Engineer: The target is the KilA-N domain-containing protein from Bacteroides: MKYEFIADNGARFEMDIEANKLMLDVAKVAESLRKDKQPQVWMNKRSVPGFLDLACKQMGCKADKLVHEVRKVDGTVELWLEAFVAMEYLRWADDRLATWFAGKINELISDGTISCE

The starting minibinder is: MTYLEKLKKANLAAAYKYFDIYIALVAEGDDGVDQDDKIHNAAKWTVMHLSQGLEAKKKIEEEAAQ

All structures and binding effects here are model predictions, not experimental findings.

Binder Tyr16, in the first helix, touches target Ile109 and Ser110. Is the Y16I variant an improvement over the starting design?

Analyst: No, it's predicted to be on par, so the start remains the incumbent. Isoleucine keeps the contact with target Ile109 and loses Ser110, which suggests that the ring's extra reach adds little.

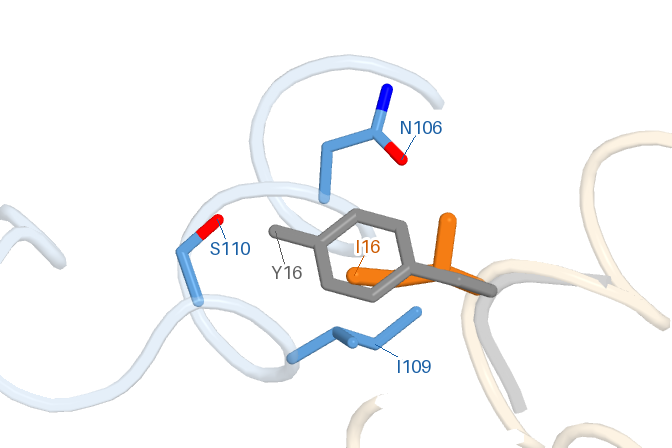
Y16I near target Asn106, Ile109 and Ser110, with the old side chain gray, the new one orange and target residues blue. Here and below, any dashes link polar atoms that lie close in one sampled model; the text counts only contacts that most of the models share.

Engineer: Binder Phe19 lies against Ala102, Ile105, Asn106 and Ile109 on a target helix. Is F19Q better, worse or the same for binding?

Analyst: Worse, by prediction. The variant has no reliable modelled placement, so its contacts are unknown. A polar amide is probably a poor substitute for a ring on this largely nonpolar patch.

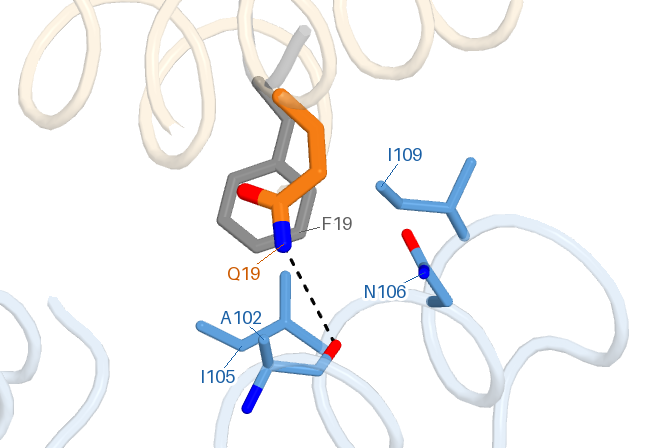
F19Q with target Ala102, Ile105, Asn106 and Ile109.

Engineer: Binder Tyr22 rests on target Phe84 and Met87. Does Y22I show enhanced affinity over the incumbent?

Analyst: No, predicted affinity is greatly diminished. How this variant sits is uncertain, but a short, branched side chain may be unable to cover those residues as tyrosine does.

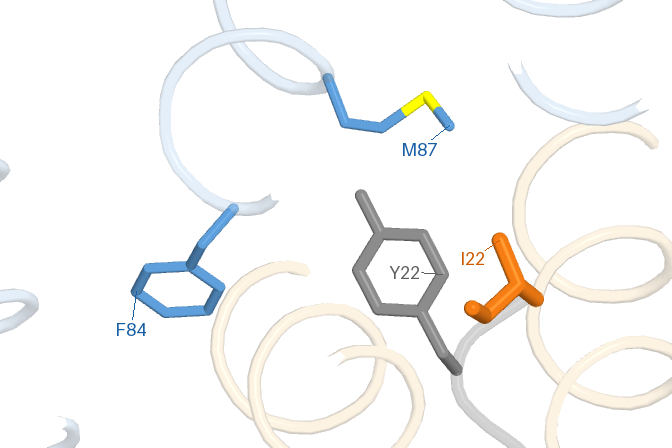
Y22I with target Phe84 and Met87.

Engineer: Binder Ala15 touches target Ile109. Is A15L an improvement?

Analyst: No, it's a large predicted step backward. No dependable bound arrangement emerges. Alanine may fit where the helices come close, leaving too little room for leucine.

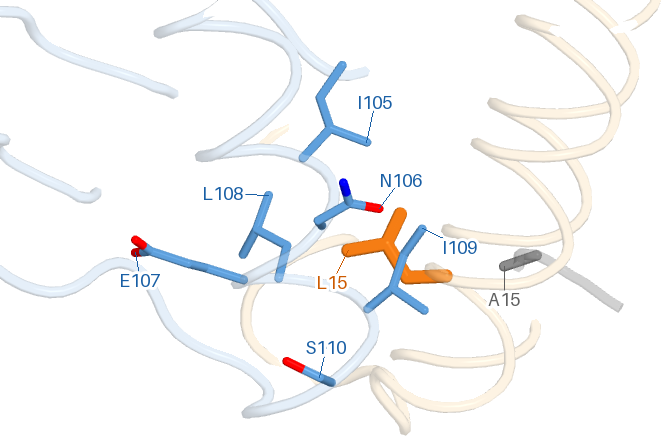
A15L laid onto the earlier design's pose, with target residues Ile105 through Ser110.

Engineer: F19Y adds a hydroxyl to the binder ring that meets target Ala102, Ile105, Asn106 and Ile109. Is it better, worse or the same?

Analyst: Worse in the prediction, with a placement too uncertain to give contacts. Since the ring is retained, the cost may come from crowding or from burying a hydroxyl without a partner.

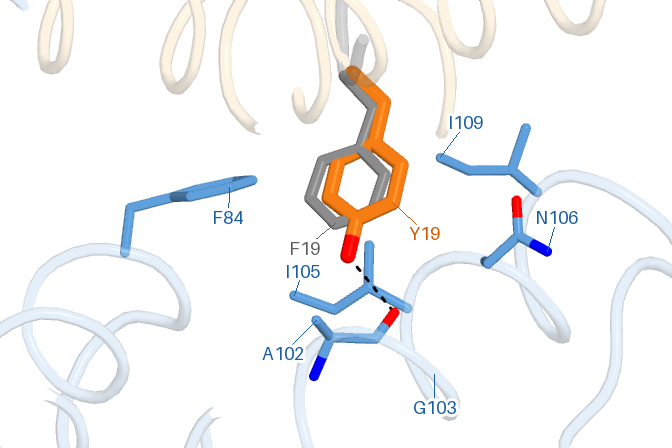
F19Y with target Phe84, Ala102, Gly103, Ile105, Asn106 and Ile109.

Engineer: In the binder's second helix, Ala43 touches target Phe84. Does A43M enhance affinity?

Analyst: Yes, predicted affinity is greatly enhanced, and this variant becomes the incumbent. Met43 reaches target Ala83, Phe84, Met87 and Ile105, so its long, flexible side chain probably fills a hydrophobic hollow that alanine leaves empty.

Its neighbors adjust too. Binder His40 trades target Phe51 and Leu54 for Phe84, binder Val47 trades target Phe84 for Leu22, and binder Lys44 gains target Met59.

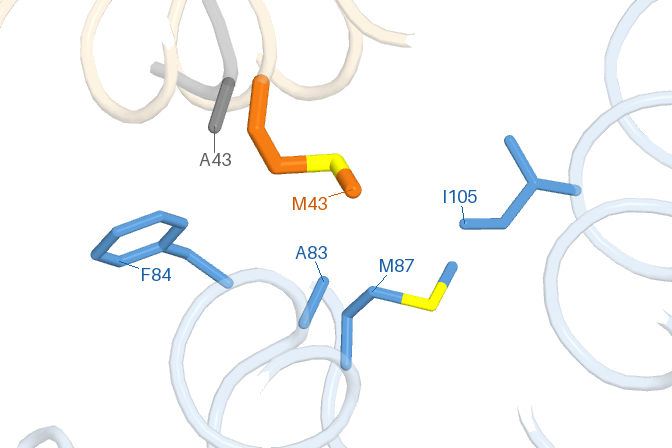
A43M with target Ala83, Phe84, Met87 and Ile105.

Engineer: With Met43 in place, binder Phe19 contacts target Ala102, Ile105 and Asn106. Is F19L an improvement?

Analyst: No, it's computed to be a large step backward. Leucine touches target Ile105, Asn106 and Ile109 but loses Ala102, while binder Tyr16 gains a hydrogen bond to the target's Ser110 backbone. Taken with glutamine and tyrosine, this suggests that the site needs both phenylalanine's flat shape and its nonpolar character.

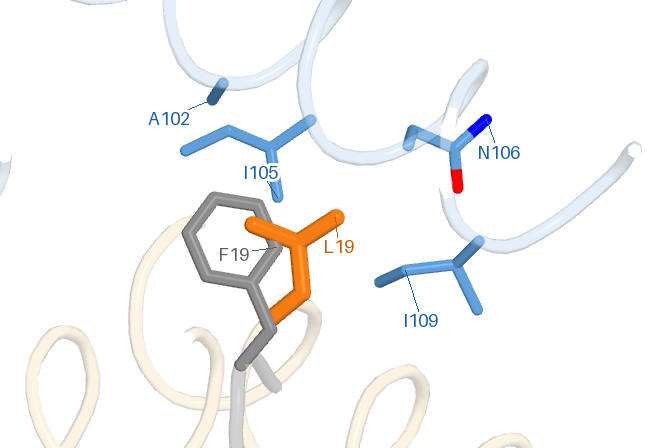
F19L with target Ala102, Ile105, Asn106 and Ile109.

Engineer: Binder Tyr22 now touches only target Met87, and Y22F removes its hydroxyl. Is that better, worse or the same?

Analyst: Far worse, as modelled. The ring still meets Met87, while binder Ile39 gains target Phe84 and binder Val47 gains target Met15, so the contacts don't explain the loss. Both replacements at position 22 lack the hydroxyl, which hints that it matters.

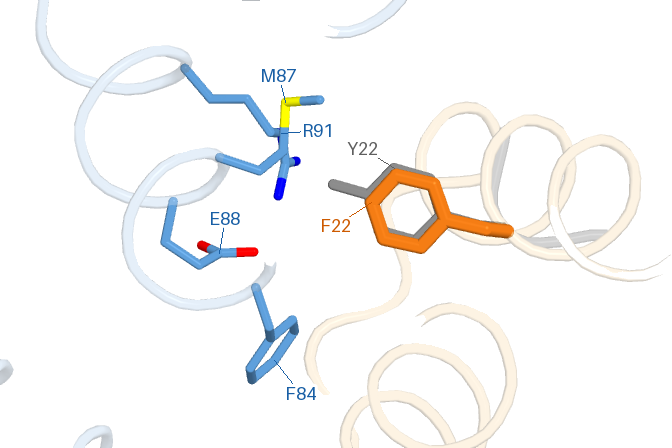
Y22F with target Phe84, Met87, Glu88 and Arg91.

Engineer: Binder His40 sits among target Ala55, Gln58, Met59 and Phe84. Does H40N show enhanced affinity?

Analyst: No, expected affinity is diminished. Asparagine keeps target Gln58 and Phe84 but loses Ala55 and Met59. The smaller amide seems less able than the ring to span these target helices.

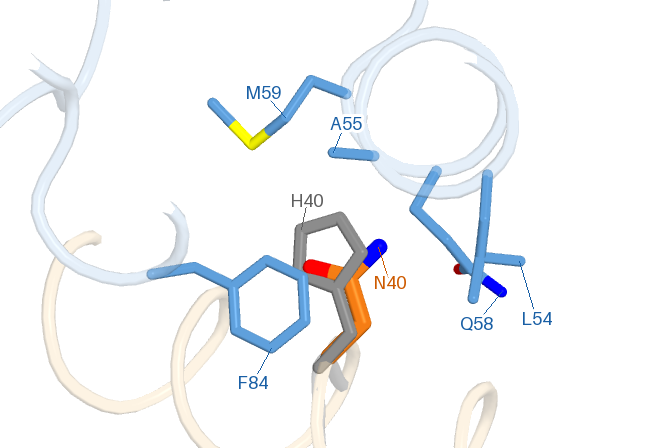
H40N with target Leu54, Ala55, Gln58, Met59 and Phe84.

Engineer: Farther along the second helix, the binder's Leu54 touches target Met15 and Gly112. Is L54M an improvement?

Analyst: No, it's predicted to be on par, and leucine stays. Methionine keeps target Met15 and exchanges Gly112 for Phe5, plausibly an even trade between similarly sized nonpolar side chains.

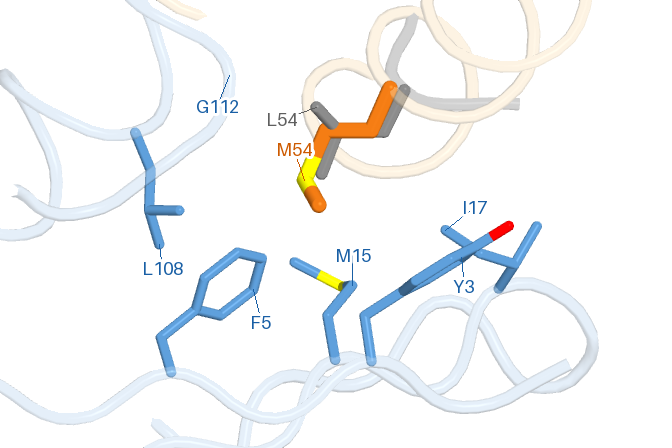
L54M with target Tyr3, Phe5, Met15, Ile17, Leu108 and Gly112.

Engineer: Binder Asp36, early in the second helix, has no consistent target contact in the incumbent. Is D36I better, worse or the same?

Analyst: Better, by prediction, so it joins A43M in the incumbent. Ile36 meets target Phe51, whose aromatic face probably suits a hydrocarbon better than a carboxylate.

Other changes may contribute. The backbone of binder Asp37 gains a hydrogen bond to target Gln58, and binder Ile39 and Val47 pick up target Phe84 and Met15, respectively.

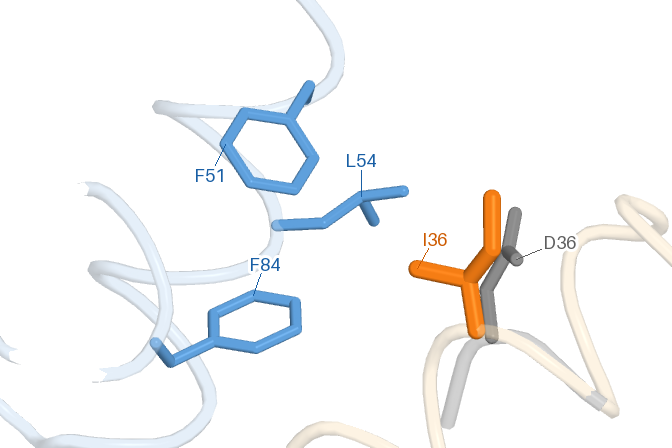
D36I with target Phe51, Leu54 and Phe84.

Engineer: Binder Asp37 hydrogen-bonds to target Gln58 through both backbone and side chain. Does D37E enhance affinity?

Analyst: No, computed affinity is comparable, and aspartate stays. Glutamate keeps the backbone bond and leans on target Leu54 and Gln58, but loses the side-chain bond. Binder Asn41 gains a hydrogen bond to that glutamine, so the changes may cancel.

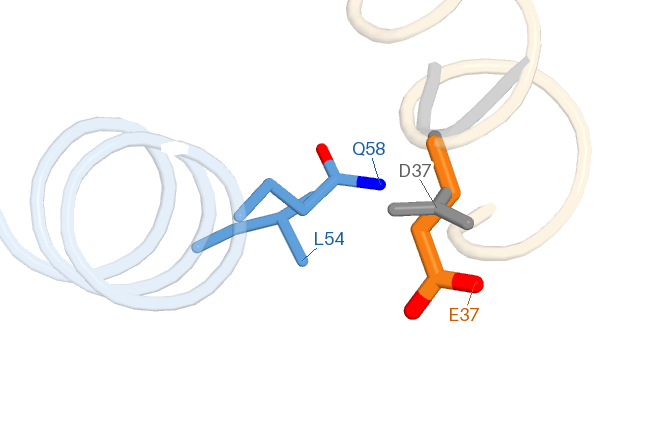
D37E with target Leu54 and Gln58.

Engineer: Binder Ile39 contacts target Phe84. Is I39M an improvement over the incumbent?

Analyst: Yes, a predicted improvement, and it is carried forward. Met39 touches the same Phe84, which binder Tyr22 and Ile36 now also reach, and binder Val33 gains target Leu54. An unbranched side chain may let the binder settle more closely around the ring. Methionine also generally suits helices better than isoleucine.

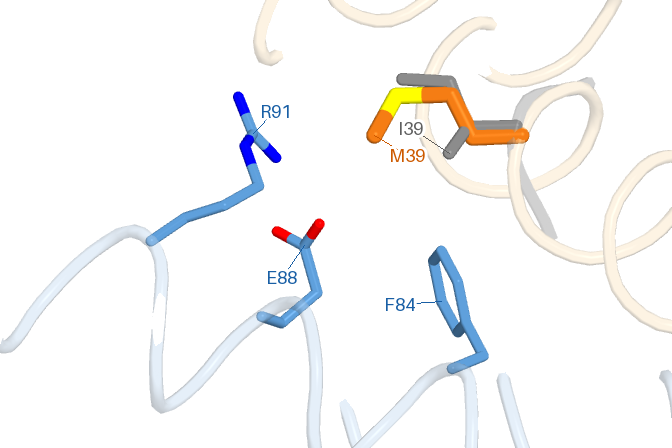
I39M with target Phe84, Glu88 and Arg91.

Engineer: Binder Lys58 lies against Tyr3 on a target strand. Is K58Q better, worse or the same?

Analyst: About the same in the prediction, so lysine stays. Glutamine also rests on target Tyr3, suggesting that this contact doesn't need a positive charge.

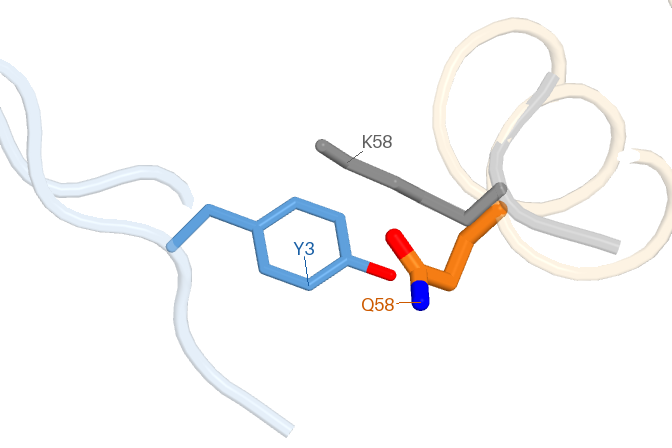
K58Q with target Tyr3.

Engineer: Binder Met48 touches Asn20 on a target strand. Does M48H show enhanced affinity?

Analyst: No, modelled affinity is comparable, and the incumbent stands. Histidine keeps the contact with target Asn20, which apparently accepts a polar ring as readily as methionine.

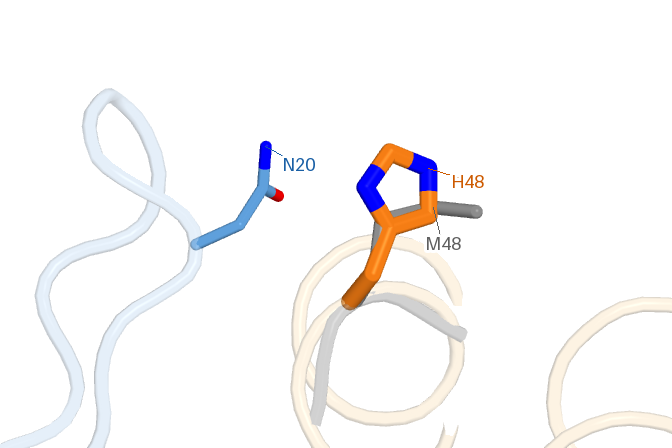
M48H with target Asn20.

Engineer: M48T puts a short, branched residue in place of that same methionine beside target Asn20. Is it an improvement?

Analyst: No, it's predicted to be on par and isn't kept. Threonine still touches Asn20, although binder Lys44 loses a hydrogen bond to target Gln58. Position 48 seems tolerant of changes in both size and polarity.

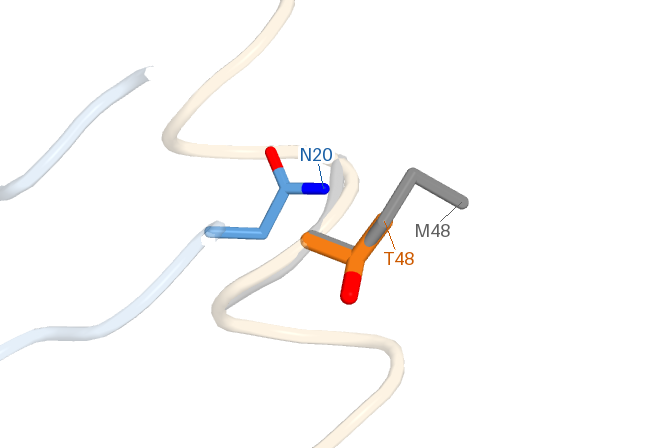
M48T with target Asn20.

Engineer: Which design is best overall?

Analyst: The variant carrying D36I, I39M and A43M, which is predicted to bind far better than the start and has a confidently modelled interface: MTYLEKLKKANLAAAYKYFDIYIALVAEGDDGVDQIDKMHNAMKWTVMHLSQGLEAKKKIEEEAAQ

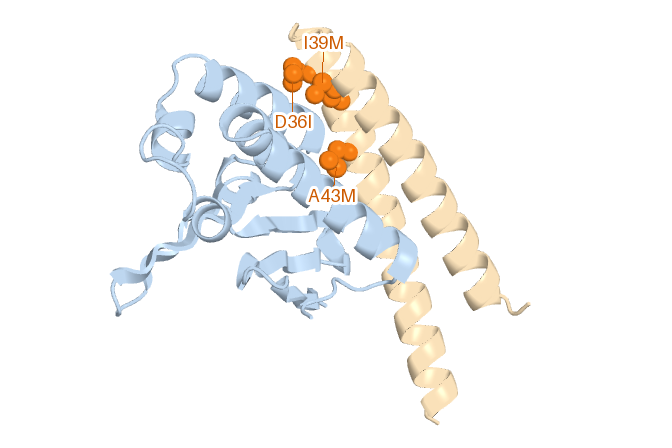
The whole final complex, with the target pale blue, the binder pale orange and the side chains that differ from the start as orange spheres.

Engineer: What does this target want from a binder?

Analyst: The predictions favor nonpolar side chains on the binder's second helix, gathered around target Phe84. Methionine at binder position 43 gives the largest gain, reaching target Ala83 and Ile105 as well. Methionine at 39 adds to it, as does isoleucine at 36, facing target Phe51. At binder position 40, histidine is favored over the smaller asparagine.

On the binder's first helix, they favor a small Ala15 against target Ile109, Phe19 along the target helix from Ala102 to Ile109, and Tyr22 beside target Phe84 and Met87. They argue against bulk at 15 and against even conservative replacements at 19 and 22, where adding or removing a hydroxyl lowers predicted binding.

Binder positions 16, 37, 48, 54 and 58 accept the replacements tried with little predicted change, so they appear to offer the most freedom.